Tuning an antibody Fv against a small heat shock protein domain

The target is an SHSP domain-containing protein from Acidobacteriota: MPVNRRLRPSQRLWCPAADVYRTNDGWIVKVDLAGVNAEDIEVSLSDRTLVISGVRRDASCGEGVTTYRLEITYSRFEKAIRFPCNIEDAHLARDYRDGLLILHLRRSNTEDCD

The starting binder is an antibody Fv: VH: QVQLQESGPGLVKPSETLSLTCTVSGFSVRNYFLHWVRQAPGKGLEWLGVIRLSGKKDYNTPFTSRLTISVDTSKNQFSLKLSSVTAADTAVYYCAREWDMTLDHWGQGTLVTVSS VL: EIVLTQSPDFQSVTPKEKVTITCRASQSISDNLHWYQQKPDQSPKLLIKEASESVSGIPSRFSGSGSGTDFTLTINSLEAEDAATYYCQQSSSKLVTFGQGTKLEIK

Computed backbone of the complex, before any changes:
């Protein structure tokens, strides 16, 4: 379905940085989501792909200010991570602390791997 | 604050379909595995089924032909339908959230009586 | 199907005593066993995860042990509010099962 997605010049989508670790029975994923509310974070698992998505809302400095420098992206975000193994049925533990999302995927399928 | 609340008719006639909805707050139904469990009066816990993050479903073997679990992400709800009910389906029905292989939050339960 | 058999079905206990409840699985489930407490007219509450891991907000008198097929829930110094039914649950299979329950009453 998705055709020419890289040709959307006016769309702004934040892609958070992430680290991925392999464990004995699965994976740990750390995603830098500084400034995101926990309730605005969505996680989906399908086949070999983990998607972390949501929105980072601007809790503005208030009325009566003029912009001088804006470098923080306040928009929807999406991080897609493809794994060498099927992770669809992995059990998820999620923790969100200090703007860092930590996902633990346990009992992922080590036999259905590339 | 994580909360789950079951709702639906308390009385269902034999051969009809039992239909329940779990409304949740403090989390999104898209982010967790979601379970239904029941308990007949004076009896133990009986697992009915789960809907996974992927949308895949697994049902307890006796219920595979009668049970449907579904999710409505726009309403932040998930639902149970059990067809062709009999008096043996009289129970308290619980919805529950799974976190890391455990059912860490449960609804308060709703009694459904199957009676003529 | 993985069958979980609890023992005993019922136990009448005195406060401050040590209480032991067992759960036996019909096949090895590693440490994929969890314990729940259900007080009368209440929903079940998670007590112990993965055989022995503590759960936030649960009194330290509750502990779990075991692996494979034989598991134990221990209440070190029973309190009156611990009168409840206790269930084990396995997560090793895609199909979840519960033990039949162990009811504790206070003498």
């Amino acid at each position: 379905m998705p055709v020419n997605r890289r040709l959307r010049p006016s769309q702004r989508l934040w892609c958070p940085a992430a680290d991925v670790y392999r464990t004995n029975d699965g994976w740990i994923v750390k995603v830098d989501l500084a400034g995101v509310n926990a309730e605005d974070i969505e996680v989906s698992l399908s086949d070999r792909t983990l998607v972390i998505s949501g929105v980072r809302r601007d809790a503005s400095c208030g009325e009566g200010v003029t912009t001088y420098r804006l470098e923080i992206t306040y928009s929807r975000f999406e991080k897609a991570i493809r794994f060498p193994c099927n992770i669809e049925d992995a059990h998820l533990a999620r923790d969100y602390r200090d703007g860092l999302l930590i996902l633990h995927l346990r009992r992922s399928n080590t036999e259905d791997c590339d | 604050q994580v909360q789950l609340q079951e709702s639906g008719p308390g009385l269902v006639k034999p051969s009809e379909t039992l239909s329940l909805t779990c409304t949740v707050s403090g989390f999104s139904v898209r982010n967790y595995f979601l379970h239904w469990v029941r308990q007949a009066p004076g009896k133990g816990l009986e697992w009915l089924g789960v809907i996974r993050l992927s949308g895949k479903k697994d049902y307890n073997t006796p219920f595979t032909s009668r049970l449907t679990i579904s999710v409505d992400t726009s309403k932040n709800q998930f639902s149970l339908k059990l067809s062709s009910v009999t008096a043996a389906d009289t129970a308290v029905y619980y919805c529950a959230r799974e976190w890391d292989m455990t059912l860490d939050h449960w609804g308060q339960g709703t009694l459904v009586t199957v009676s003529s | 199907e993985i069958v979980l058999t609890q023992s005993p079905d019922f136990q009448s206990v005195t406060p401050k005593e040590k209480v032991t409840i067992t759960c036996r699985a019909s096949q090895s489930i590693s440490d994929n066993l969890h314990w729940y407490q259900q007080k009368p007219d209440q929903s079940p509450k998670l007590l112990i995860k993965e055989a022995s891991e503590s759960v936030s907000g649960i009194p330290s008198r509750f502990s779990g042990s075991g692996s494979g097929t034989d598991f134990t829930l221990t209440i070190n110094s029973l309190e009156a509010e611990d009168a409840a039914t206790y269930y084990c649950q396995q997560s090793s299979s895609k199909l979840v099962t519960f033990g039949q329950g162990t009811k504790l009453e206070i003498k």

The site includes target strand residues I41 to V43, L45, H91 to R94 and R106, with loop residues around D89 and R107. Binder residues are marked heavy or light, and unmarked residues are the target's. Numbering is sequential along each chain. All structures and outcomes here are predictions, with no experimental measurements behind them. Each variant is built on and compared with the template, the best design so far.

Problem. Light N32, in CDR-L1, only grazes R107. Could light N32R cost the binder some of its grip on the target?

Solution. No, the predicted grip tightens, and this variant becomes the template. The arginine forms a salt bridge with D25, which probably outweighs its closeness to the positive R106.

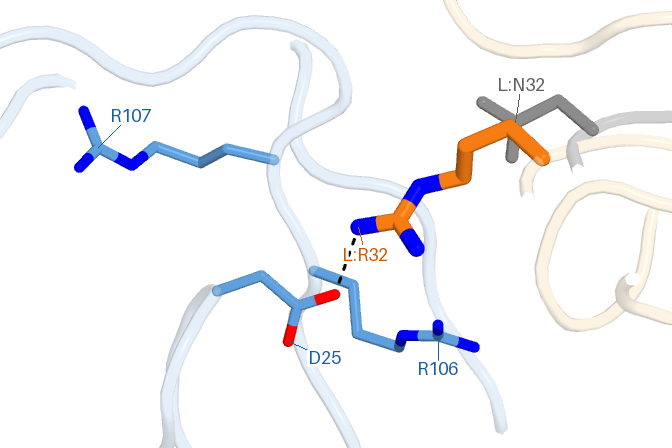
Light N32R with the old side chain gray, the new one orange, and target D25, R106 and R107 blue. The close-ups each come from a single predicted structure, whose polar contacts are dashed; only those that persist from model to model count as bonds in the text.

Problem. Light S91, in CDR-L3, brushes H91 and S108. Does light S91T reduce the binder's affinity for the target?

Solution. No, predicted affinity seems steady, and the template stays. Threonine makes the same faint contacts, so its extra methyl group appears to add little.

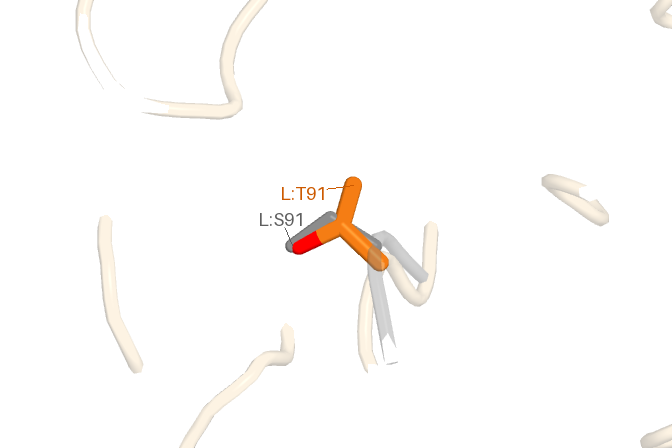
Light S91T, with no target residue near enough to draw.

Problem. Heavy M101, in CDR-H3, rests against H91 and R106. Will heavy M101D let the binder engage the target more strongly?

Solution. No, far less strongly, by prediction. No reliable bound arrangement emerges. Although aspartate might seem a partner for R106, it probably loses methionine's packing and is costly to shield from water.

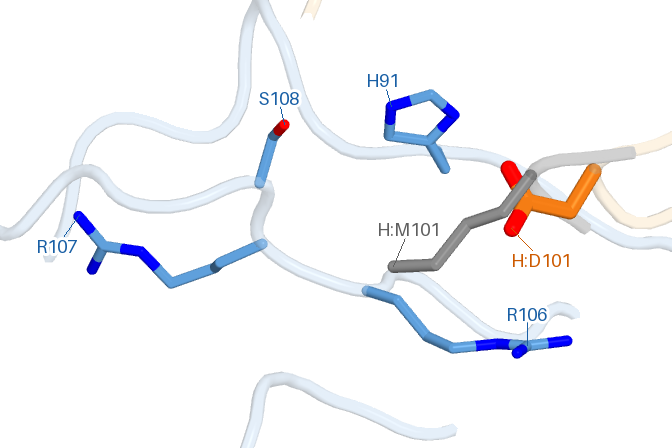
Heavy M101D beside target H91, R106, R107 and S108.

Problem. Heavy D100, in CDR-H3, shares a backbone hydrogen bond with L92, lies against A93 and forms a salt bridge with R106. Does heavy D100R strengthen or weaken the complex?

Solution. It greatly weakens the modelled complex, leaving the binder's placement uncertain. A long, positive side chain would plausibly repel R106 and crowd the backbone pairing.

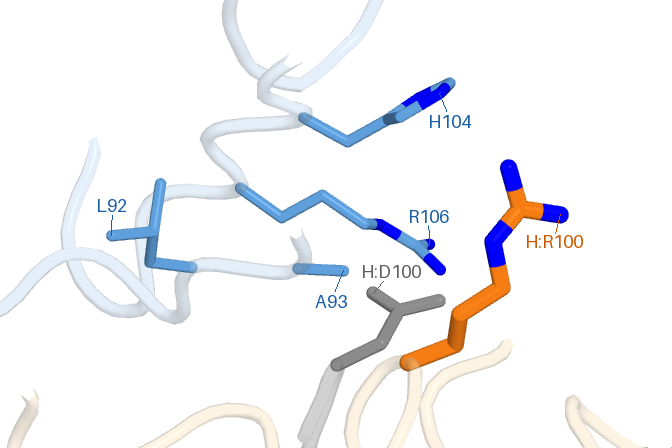
Heavy D100R with target L92, A93, H104 and R106.

Problem. Heavy R52, in CDR-H2, leans on D89 and forms a salt bridge with it. Which better describes the heavy R52G variant: a stronger binder than the template, or a weaker one?

Solution. A much weaker binder is predicted, with no dependable structure for the complex. Glycine removes the side chain altogether, which may both leave a gap beside D89 and make the loop too flexible.

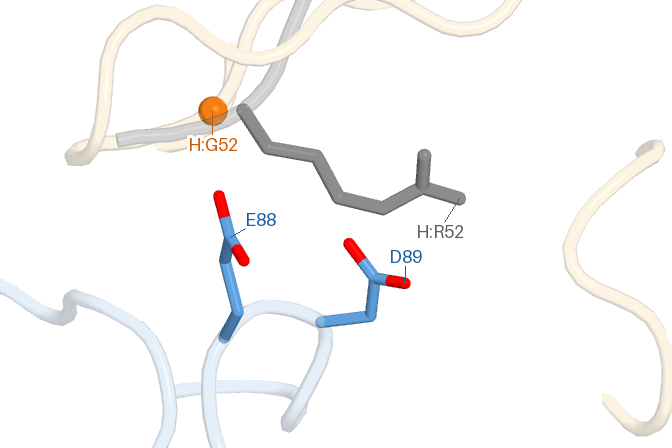
Heavy R52G near target E88 and D89.

Problem. Heavy D58, in CDR-H2, has no consistent contact with the target. Could heavy D58Y cost the binder some of its grip?

Solution. No, the computed grip tightens, and the substitution joins the template. Tyrosine lies against D89 and hydrogen bonds to it, while heavy R52 trades its packing there for a backbone hydrogen bond. A longer, neutral donor probably suits this acidic loop better than another negative charge.

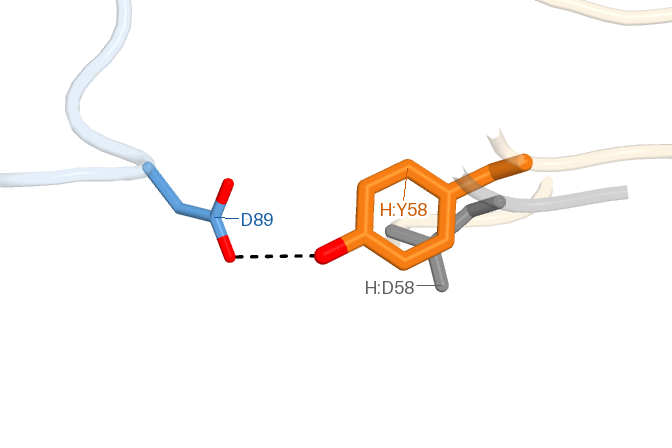
Heavy D58Y with target D89.

Problem. Heavy S54, in CDR-H2, sits against E88. Does heavy S54K reduce the binder's affinity?

Solution. Yes, predicted affinity seems to decrease. Lysine pairs with E42 rather than E88 and touches S44, while D89 loses its salt bridge to heavy R52 and its packing with heavy Y58. The new ion pair may come at the expense of the fit along the acidic loop.

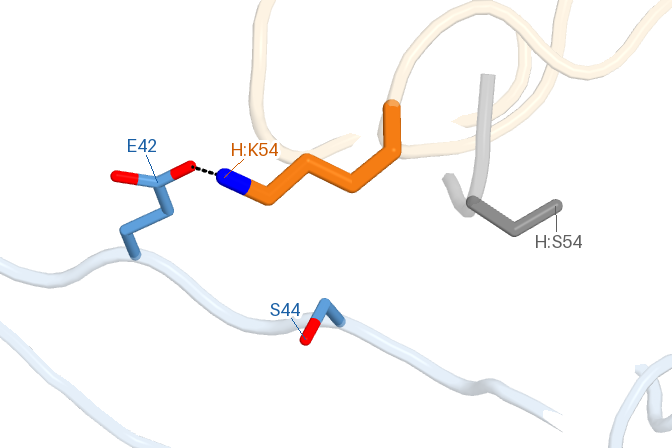
Heavy S54K with target E42 and S44, the old binder overlaid on the new pose.

Problem. Light R32 forms a salt bridge with D25, lies near R106 and hydrogen bonds to the backbone of R107 and S108. Will light R32Q let the binder engage the target more strongly?

Solution. No, it is expected to engage far less strongly. The binder cannot be placed with confidence. Glutamine can donate hydrogen bonds, but presumably lacks the charge and reach to link D25 with that backbone.

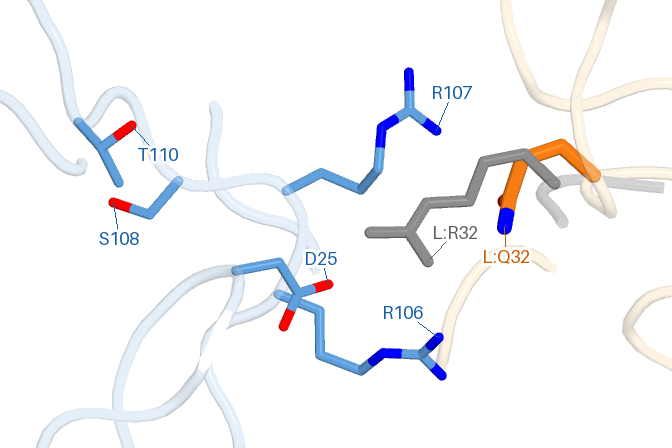
Light R32Q among target D25, R106, R107 and S108.

Problem. In CDR-H1, heavy N31 hydrogen bonds to the backbone of I41 and V43, and both touches and hydrogen bonds to R94. Heavy F33 rests on H91. Does heavy N31Q/F33I strengthen or weaken the complex?

Solution. It strengthens the predicted complex, and both substitutions enter the template. Glutamine keeps the bonds to V43 and R94 and lies against E42, while isoleucine only skims A90 and H91. Heavy R52 gains a hydrogen bond to H91 and heavy S54 one to the E88 backbone, although the salt bridges from heavy R30 to E42 and heavy R52 to D89 disappear. The loops may settle into a better fit, but neither substitution can be credited alone.

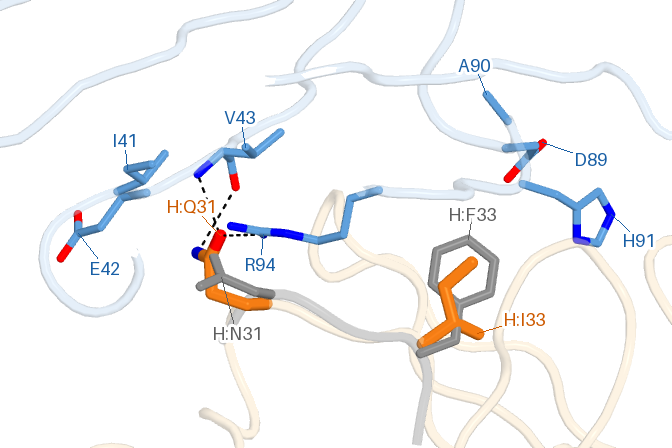
Heavy N31Q/F33I with target I41, E42, V43, A90, H91 and R94.

Problem. Heavy W99, in CDR-H3, covers A93 and hydrogen bonds to the R94 backbone. Light S91 makes a backbone hydrogen bond to S108. Which better describes heavy W99N/light S91L: a stronger binder than the template, or a weaker one?

Solution. A far weaker binder, as modelled. Asparagine keeps the R94 bond but loses the A93 packing, and leucine presses against H91. Heavy Q31 also leaves its partners for the backbone of A38 and E39. Lost aromatic surface, added bulk near H91, or both could be responsible.

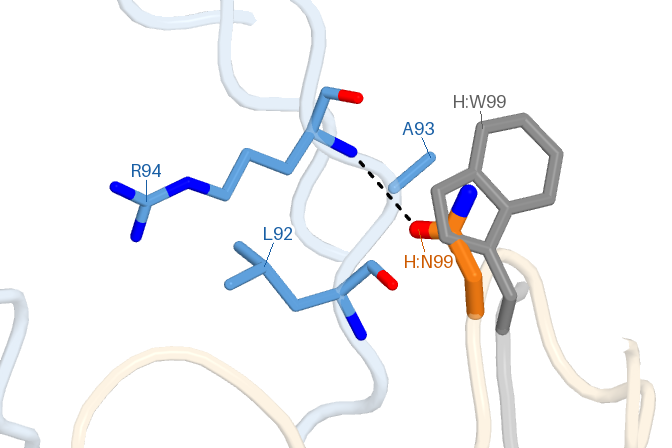
Heavy W99N beside target L92, A93 and R94.

Problem. Heavy R52 now hydrogen bonds to H91 and the D89 backbone. Could heavy R52L cost the binder some of its grip?

Solution. No, the predicted grip stays about as before, and the template keeps arginine. Leucine nestles against D89, suggesting that packing can stand in for the polar contacts and that positive charge is dispensable here.

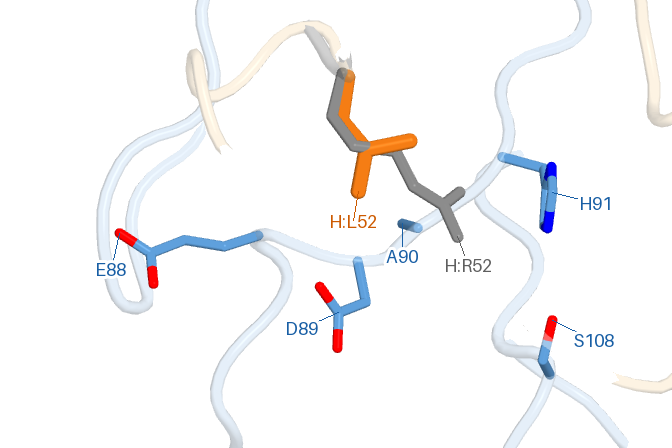
Heavy R52L with target E88, D89, A90 and H91.

Problem. Heavy M101 still rests against H91 and R106. Does heavy M101N reduce the binder's affinity?

Solution. Yes, computed affinity seems to fall sharply. Asparagine touches H91 and hydrogen bonds to it, but no longer packs against R106. New polar contacts, here and elsewhere, apparently cannot replace a long, nonpolar side chain fitted against both residues.

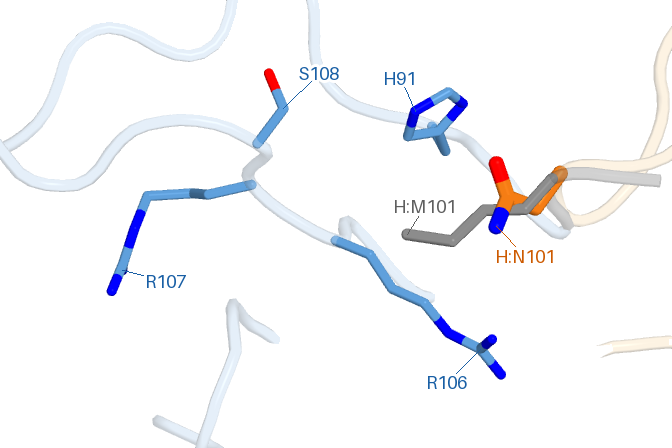
Heavy M101N near target H91, R106, R107 and S108.

Problem. Heavy Q31 lies against E42 and hydrogen bonds to R94 and the V43 backbone. Will heavy Q31R let the binder engage the target more strongly?

Solution. No, much less strongly, according to the prediction. Arginine forms a salt bridge with E39 and bonds to the backbone of E39 and I41, but brings positive charge close to R94. That repulsion and the loss of glutamine's contacts probably outweigh the gains.

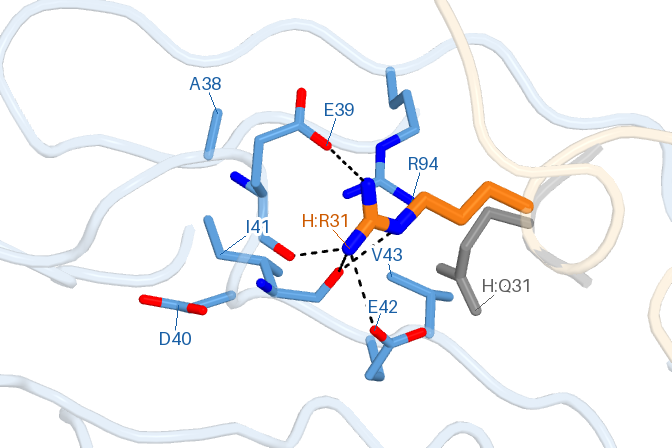
Heavy Q31R with target E39, I41, E42, V43 and R94.

Problem. The same heavy Q31 links E42, V43 and R94 in the template. Does heavy Q31A strengthen or weaken the complex?

Solution. It severely weakens the computed complex. Alanine scarcely reaches I41, L92 and R94, and CDR-H2 loses contacts with H91 and E88. A methyl group cannot hydrogen bond, so the likely cost is the bridge between the two target strands.

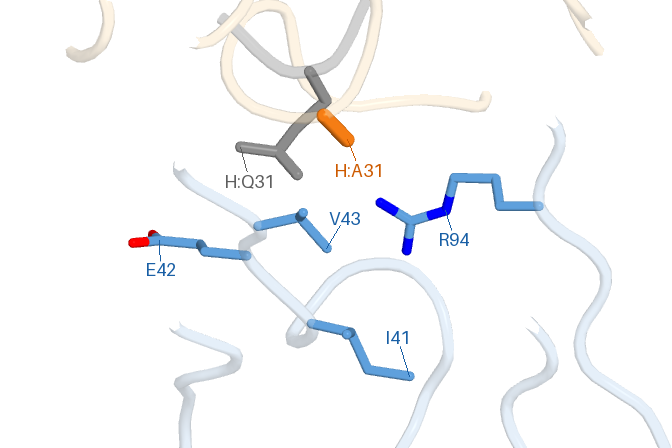
Heavy Q31A beside target I41, E42, V43 and R94.

Problem. Heavy L53, in CDR-H2, sits on the nonpolar pair L45 and L92. Which better describes the heavy L53I variant: a stronger binder than the template, or a weaker one?

Solution. Neither; it is predicted to bind about equally, and the template keeps leucine. Isoleucine meets the same pair, so this patch seems to accept either branching pattern.

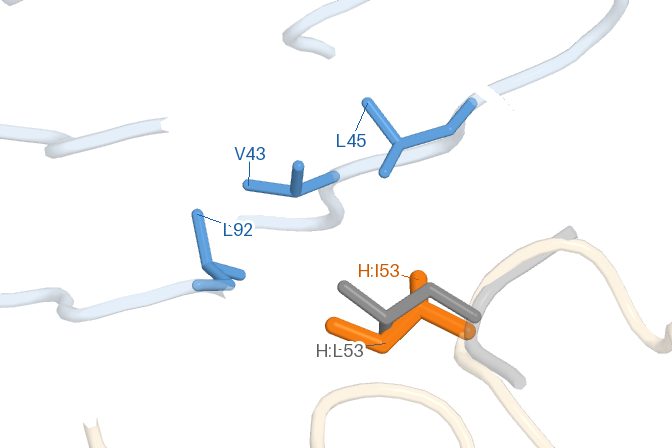
Heavy L53I with target V43, L45 and L92.

Problem. Heavy D100 retains its backbone bond with L92, its packing against A93 and its salt bridge with R106. Could heavy D100S cost the binder some of its grip?

Solution. No, the modelled grip is much as before, and the template is unchanged. Serine preserves the L92 and A93 contacts and hydrogen bonds to R106. A small polar side chain appears sufficient, even without a negative charge.

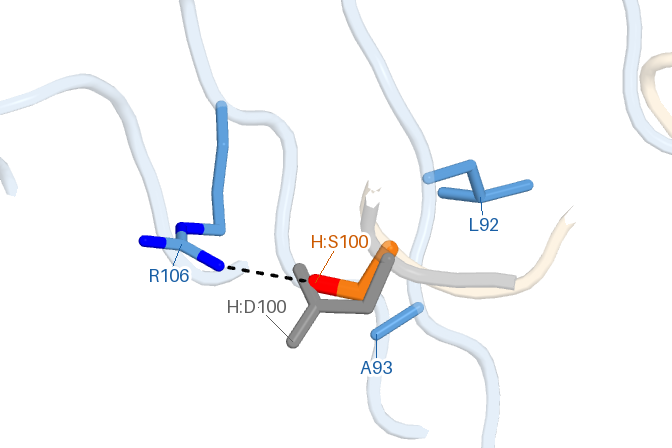
Heavy D100S near target L92, A93 and R106.

Problem. Heavy W99 lies over A93 and bonds to the R94 backbone, while light S91 has its backbone bond to S108. Does heavy W99Y/light S91D reduce the binder's affinity?

Solution. Yes, predicted affinity seems to decrease. Tyrosine keeps tryptophan's contacts, but aspartate loses the S108 bond and only grazes H91. Light R32 gives up its D25 salt bridge and bonds to H91. The new acid may draw that arginine away, though the smaller aromatic ring could also contribute.

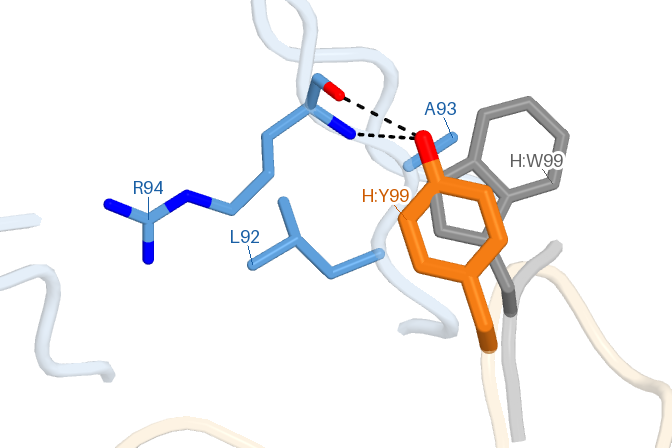
Heavy W99Y with target L92, A93 and R94.

The best design overall carries light N32R and heavy N31Q/F33I/D58Y, and is predicted to bind far better than the start.

Its sequence is: VH: QVQLQESGPGLVKPSETLSLTCTVSGFSVRQYILHWVRQAPGKGLEWLGVIRLSGKKYYNTPFTSRLTISVDTSKNQFSLKLSSVTAADTAVYYCAREWDMTLDHWGQGTLVTVSS VL: EIVLTQSPDFQSVTPKEKVTITCRASQSISDRLHWYQQKPDQSPKLLIKEASESVSGIPSRFSGSGSGTDFTLTINSLEAEDAATYYCQQSSSKLVTFGQGTKLEIK

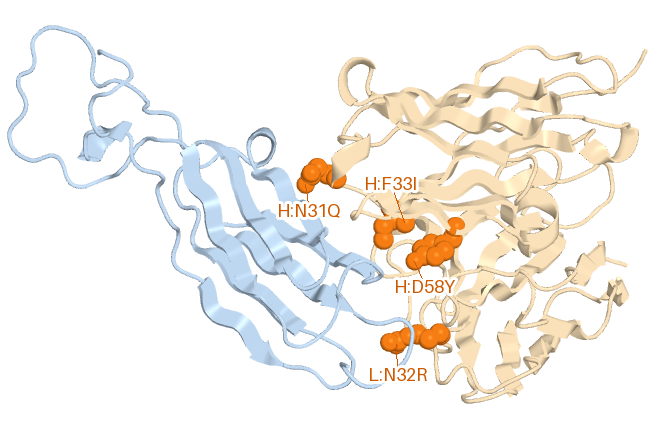
The whole final complex, with the target pale blue, the binder pale orange and side chains that differ from the start as orange spheres.

Along the target's strands, the predictions favor a neutral amide at heavy 31 that links the V43 backbone to R94, and a long, nonpolar side chain at heavy 101 against H91 and R106. Heavy 100 suits a small polar residue, aspartate or serine, with its backbone paired to L92. Heavy 53 accepts leucine or isoleucine against L45 and L92. Tryptophan at heavy 99 and a small residue at light 91 remain the safer choices, though the losses there come from paired substitutions.

At the target's loops, the predictions favor arginine at light 32 to reach D25, tyrosine at heavy 58 to meet D89, and a substantial side chain, charged or not, at heavy 52. They disfavor positive charge at heavy 31, 54 and 100, short polar residues at heavy 101, glutamine at light 32, and cutting heavy 31 back to alanine or heavy 52 to glycine. On this target, a new salt bridge or hydrogen bond is no assurance of better predicted binding when it displaces contacts that already fit.